# Minibinder variants against Arabidopsis Nudix hydrolase 7

The surface covered by this 65-residue minibinder is a stretch of β-strands with neighboring helices and loops, carrying both nonpolar and charged side chains. It belongs to the Nudix hydrolase domain of Nudix hydrolase 7 from Arabidopsis thaliana.

Target sequence: SHVVGAGALVINKNTKEVLVVQERSGFFKDKNVWKLPTGVINEGEDIWTGVAREVEEETGIIADFVEVLAFRQSHKAILKKKTDMFFLCVLSPRSYDITEQKSEILQAKWMPIQEYVDQPWNKKNEMFKFMAN

Starting binder: DTNTINHPANTMTLTNDPKTQIVNGLLIVRNPKGELDAYKTTKKAPPADDDSWKEYMFFLRKIPQ

Co-folded model of the target and the binder:
Amino acid sequence: SHVVGAGALVINKNTKEVLVVQERSGFFKDKNVWKLPTGVINEGEDIWTGVAREVEEETGIIADFVEVLAFRQSHKAILKKKTDMFFLCVLSPRSYDITEQKSEILQAKWMPIQEYVDQPWNKKNEMFKFMAN
Amino acid sequence: DTNTINHPANTMTLTNDPKTQIVNGLLIVRNPKGELDAYKTTKKAPPADDDSWKEYMFFLRKIPQ
């Protein structure tokens, strides 16, 4: 089976901010990197359902799926040499008050879009450069 | 098969996610209304890694219904 993941680009158009998180563990732990909310899409779950669920679970933000912006296919499956599929989705928030899921998330916040794009780590990633446009 | 390097520009069906399909370079995804949205590739990024991992990135634009 494939592993299907999704990341959420949740934009507050009024303030020009994007929803970002710092994970409590993983590759970016202790690197002071703000990333988009991400999670695994369950078997049988539509992408639009799963990405919205992960956003709400991690941050408490209720957001509506808008569209898929990009996808990535890679062969660095964790344990079983399976292909990873990752979908970057645009969502529109209905609420703005953050309640972090402390078991997985160190912090969550709304970050100015330009500040997010200008993070040193992001300048090396073509997907995030595309999102700036 | 453990070798699943397939490009969306080729016709393929995702065996583990029958609700999402790639046909003739189009990504087909079911939306909240239960309808199928089609996305075309607007840009491909070169593979990011040459080690034991390969990544293919595809930037998309939704095709109007």

All structures here, and all verdicts on whether binding rises, falls or holds, are computed rather than measured. Each mutant is built on and compared with the parent sequence, meaning the best design up to that point.

## 1. Asp1Met/Asn10Tyr

Predicted affinity is essentially unchanged, so the parent sequence stays. The replacements lie in the binder's first and second strands, but neither design is placed reliably enough on the target to compare contacts.

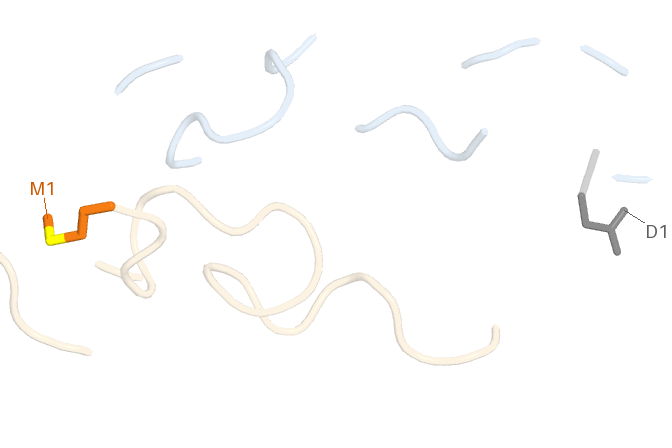
Asp1Met, with the old binder overlaid on the new pose and no target residue within drawing range; close-ups show old side chains gray, new ones orange and target residues blue. Only one of the repeated predictions is pictured each time, with dashes for its possible hydrogen bonds; the discussion ignores those that don't recur across predictions.

## 2. Tyr39Val

The calculation disfavors this replacement. It trades a large aromatic side chain in the binder's fourth strand for a small branched one, but with both poses uncertain, contacts cannot explain the loss.

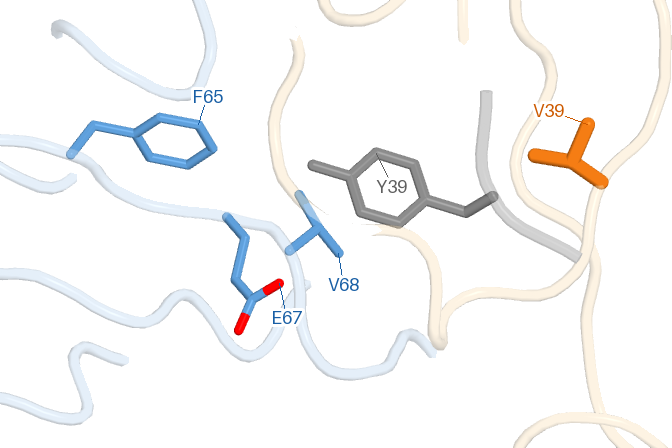
Tyr39Val with target Phe65, Glu67 and Val68.

## 3. Asn3Thr/Asn10Tyr/Ala45Leu/Trp53Asp

Predicted affinity is far higher, and this mutant becomes the parent sequence. The binder now has a defined pose. Its Tyr10 hydrogen-bonds to target His2 and rests against a nonpolar patch of target Val4, Ile47, Met85 and Phe87, a suitable setting for an aromatic ring.

Binder Leu45, in the fourth strand, meets target Glu126 and Met127. The binder's loop residue Asp53 only grazes target His75, and its Thr3 has no consistent partner. No single replacement can take the credit, especially as Asn10Tyr brings no evident gain in mutant 1.

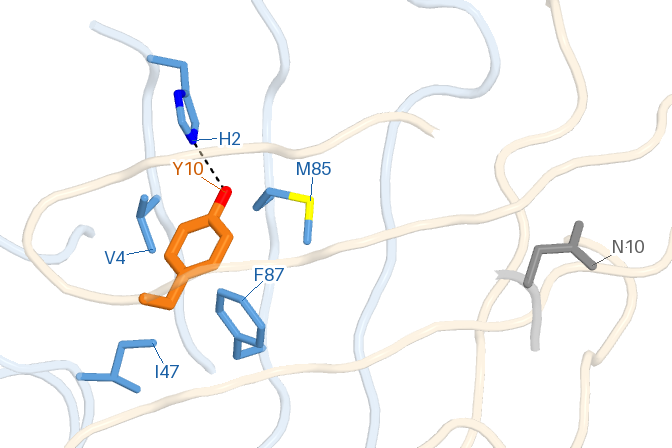
Asn10Tyr with target His2, Val4, Ile47, Met85 and Phe87, the old binder overlaid on the new pose.

## 4. Arg30Glu

This mutant is strongly disfavored by the calculation. Arg30, in the binder's third strand, forms a salt bridge with target Asp46, whereas glutamate brings two negative charges together. Repulsion is the likely cause, although contacts also shift elsewhere, with binder Tyr10 losing target Val4.

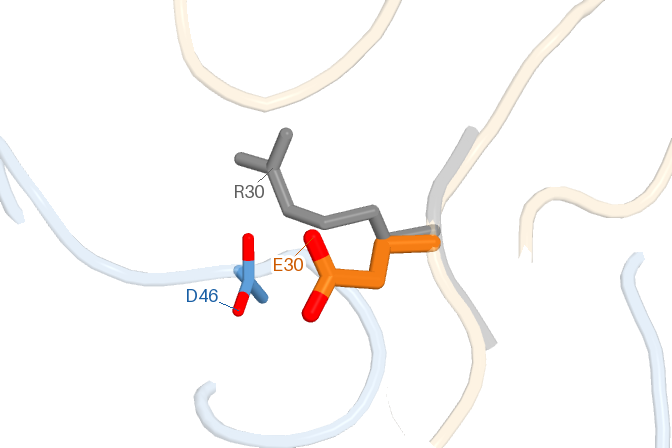
Arg30Glu beside target Asp46.

## 5. Asp1Met/Met12Leu

Predicted affinity is slightly higher, and both replacements are carried forward. In the binder's second strand, Met12 touches target Phe71, while Leu12 reaches both Phe71 and Met85. Binder position 1 has no lasting contact either way. A snugger fit of the branched leucine is therefore plausible, though it is not tested alone.

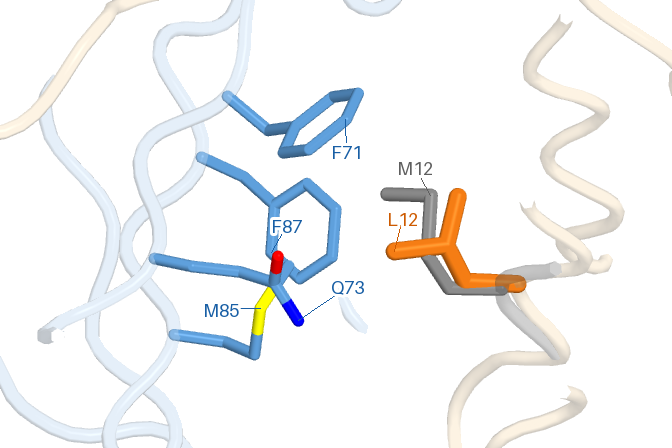
Met12Leu with target Phe71, Gln73, Met85 and Phe87.

## 6. Ala48Asn/Leu60Tyr

Here predicted affinity is far lower, and the pose becomes unreliable. Both positions lie in binder loops. Ala48 merely brushes target Lys124, but Leu60 nestles against target Val68, Leu69, Ala70 and Phe71 and shares a backbone hydrogen bond with Leu69. Tyrosine may be too bulky there, although an effect of Ala48Asn cannot be excluded.

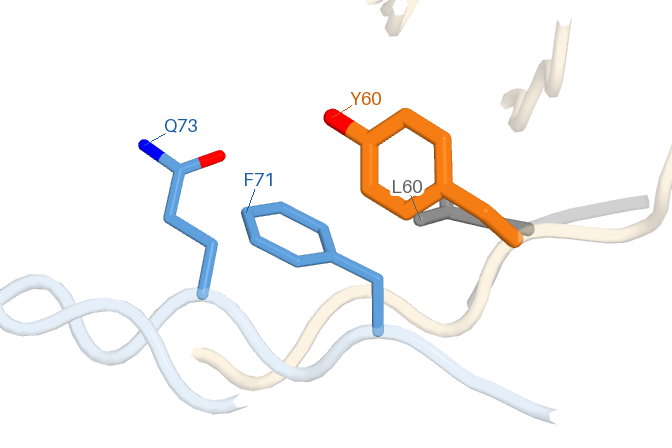
Leu60Tyr with target Phe71 and Gln73, the old binder overlaid on the new pose.

## 7. His7Asn/Glu55Asp

The pair is disfavored by the calculation. In the binder's first strand, His7 lies against target Val4, which asparagine hardly reaches. In its fifth strand, Asp55 still contacts target Arg72 and Ser74, but hydrogen-bonds to the backbone of His75 instead of to Ser74. Both new side chains are smaller, so reduced reach at either site could be responsible.

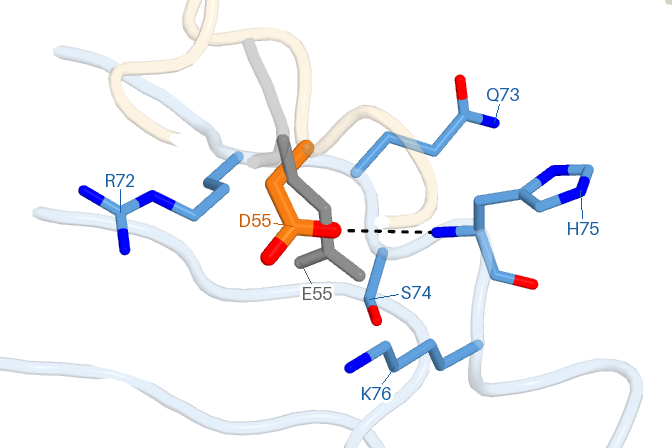
Glu55Asp along target Arg72 through Lys76.

## 8. Met57Phe

Predicted affinity is lower. Met57, in the binder's fifth strand, contacts target Ala70, Phe71, Arg72 and Met127, and phenylalanine keeps only Arg72 and Met127. The rigid ring seems to follow this surface less well than methionine does. Binder Leu12 also loses target Met85.

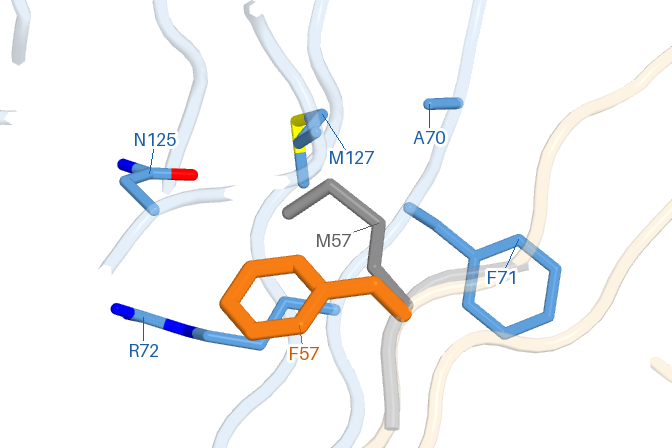
Met57Phe with target Ala70, Phe71, Arg72 and Met127.

## 9. Tyr10Phe/Met57Trp

The calculation rates this mutant about level with the parent sequence, which is retained. Binder Phe10 occupies the same nonpolar patch as tyrosine, touching target Val4 and Ile47 as well as Met85 and Phe87. Binder Trp57 keeps methionine's partners and adds target Phe86. This suggests that the trouble with Met57Phe is lost contact rather than bulk, though Tyr10Phe could be masking a cost.

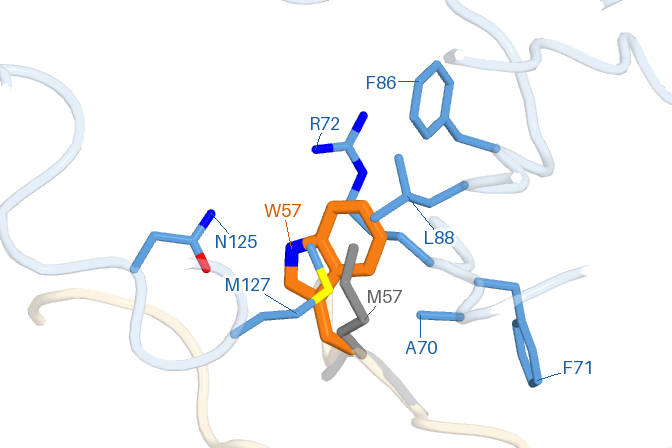
Met57Trp with target Ala70, Phe71, Arg72, Phe86 and Met127.

## 10. Ala48Ser/Glu55Pro

Predicted affinity is probably lower. Binder position 48 remains at the fringe of target Lys124, while Pro55 keeps target Arg72 but loses both the contact and the hydrogen bond with Ser74. Proline also lacks a backbone NH and generally suits strands poorly, making it the likelier culprit.

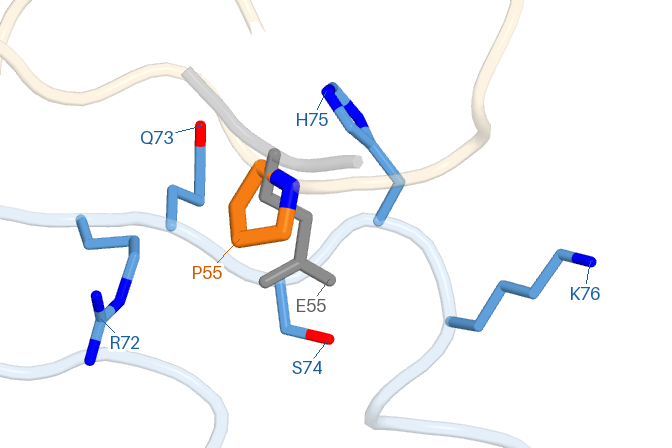
Glu55Pro along target Arg72 through Lys76.

## 11. Asn16Phe

This replacement is favored by the calculation and joins the parent sequence. Asn16, in the binder's second strand, has no stable partner, whereas phenylalanine lies against His75 and Ile78 in a target helix. The ring presumably helps by burying more nonpolar surface. Elsewhere, binder Tyr56 gains a backbone hydrogen bond with target Gln73, and binder Glu55 loses its bond to target Ser74, which thus appears dispensable.

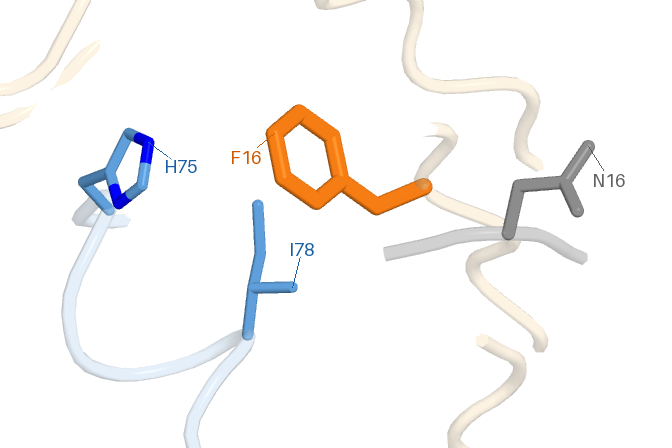
Asn16Phe with target His75 and Ile78.

## 12. Leu12Trp/Arg30Val/Lys43Arg/Phe58Leu

Together these give much lower predicted affinity. Binder Trp12 retains target Phe71 and Met85, and binder Arg43 preserves the salt bridge to target Glu126. Binder Val30, however, gives up target Asp46, making a backbone hydrogen bond to Trp48 instead. Binder Leu58 keeps its backbone pairing with target Phe71 but no longer packs against that residue. These losses may add up, perhaps with crowding from tryptophan, but their effects cannot be separated.

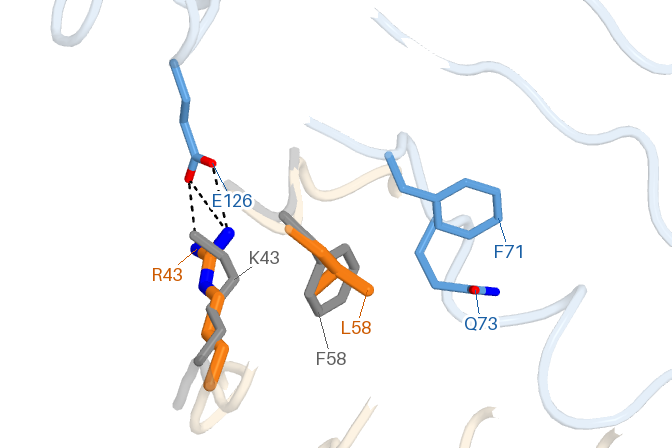
Phe58Leu and Lys43Arg with target Phe71, Gln73 and Glu126.

## 13. Lys54Glu

Predicted affinity hardly moves, and the replacement is not kept. Lys54, in a binder loop, only skims target Gln73, Ser74 and His75. Glu54 bonds to target His75 through the backbone, which needs no particular side chain, so charge seems unimportant here. The salt bridge between binder Arg30 and target Asp46 also disappears, as contacts form elsewhere.

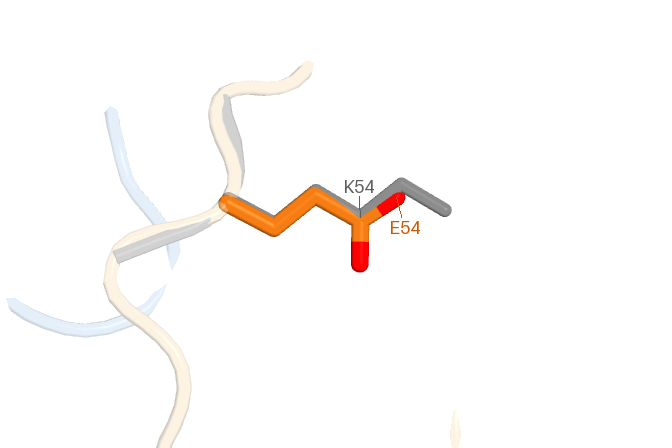
Lys54Glu, with no target residue near enough to draw.

## 14. Tyr10Phe/Arg30Lys

The calculation shows no real preference, leaving the parent sequence in place. Binder Phe10 loses the hydrogen bond to target His2 but keeps the nonpolar contacts, suggesting that the ring matters more than the hydroxyl. Binder Lys30 stays against target Asp46 without a salt bridge, so a compatible charge may be enough.

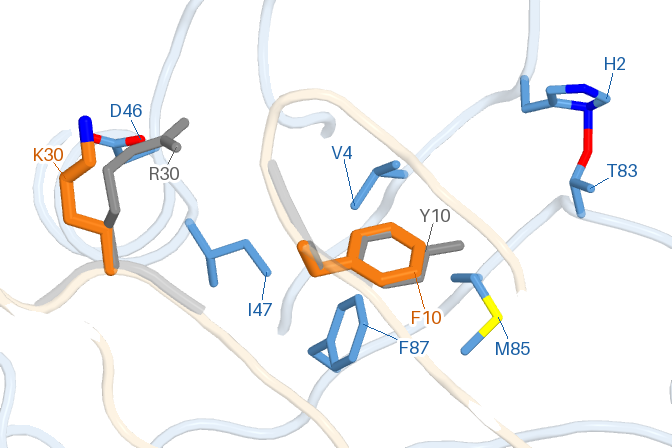
Tyr10Phe and Arg30Lys with target His2, Val4, Asp46, Ile47, Met85 and Phe87.

## 15. Phe16Leu/Tyr39Lys

Predicted affinity falls sharply, and the binder can no longer be positioned with confidence. In the parent sequence, Phe16 covers target His75 and Ile78, while Tyr39 lies over target Glu67 and Val68 and hydrogen-bonds to the Val68 backbone. Losing either ring could matter. Since Tyr39Val is also disfavored, in the starting design, the tyrosine is a reasonable suspect.

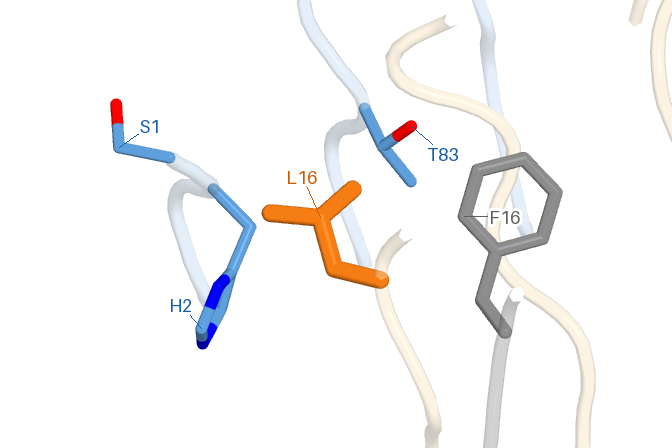
Phe16Leu with target Ser1, His2 and Thr83, the old binder overlaid on the new pose.

## 16. Val29Leu/Arg30Glu/Met57Phe/Lys62Arg

The calculation disfavors this combination. Binder Leu29 makes firmer contact with target Val68 than valine does, and binder Arg62 just reaches target Val66 and Glu67. However, binder Glu30 again faces the like charge of target Asp46, and binder Phe57 again loses target Ala70 and Phe71. Both are disfavored alone in earlier parent sequences, so they probably drive the decline.

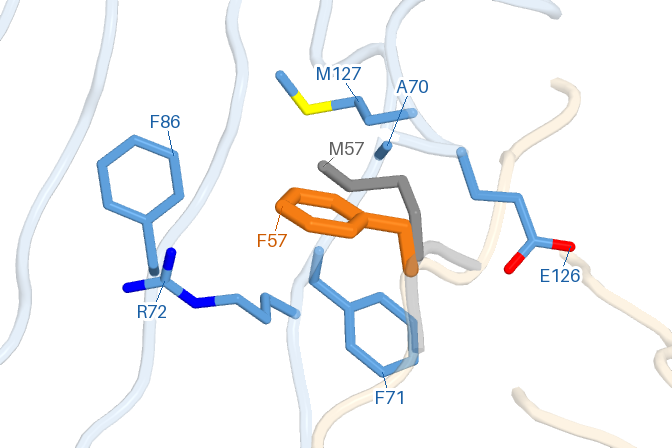
Met57Phe with target Ala70, Phe71, Arg72, Glu126 and Met127.

## What this target wants from a binder

The best design overall is mutant 11, which carries Asp1Met/Asn3Thr/Asn10Tyr/Met12Leu/Asn16Phe/Ala45Leu/Trp53Asp. Its interface is confidently modelled, and its predicted affinity is far higher than that of the start.

Final binder: MTTTINHPAYTLTLTFDPKTQIVNGLLIVRNPKGELDAYKTTKKLPPADDDSDKEYMFFLRKIPQ

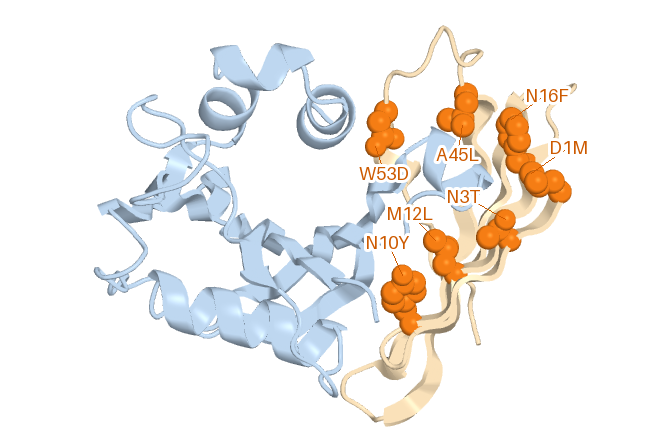
The whole final complex, with the target pale blue, the binder pale orange and side chains that differ from the start as orange spheres.

The predictions favor backbone pairing surrounded by nonpolar contact. Binder Tyr56, Phe58 and Leu60 hydrogen-bond to the target strand at Gln73, Phe71 and Leu69, respectively. Around them, the preferred binder has an aromatic ring at position 10 for the patch around target Met85 and Phe87, leucine at 12 beside target Phe71, and phenylalanine at 16 against target His75 and Ile78. It also keeps its own Tyr39, Phe58 and Leu60, and has methionine or possibly tryptophan at 57.

Among polar positions, the predictions favor arginine or lysine at binder position 30, opposite target Asp46, and support keeping binder His7 and Glu55. The clearest things to avoid are glutamate at 30 and phenylalanine at 57. Tyrosine at 60, lysine at 39 and aspartate or proline at 55 also look risky, though each is seen only alongside another replacement.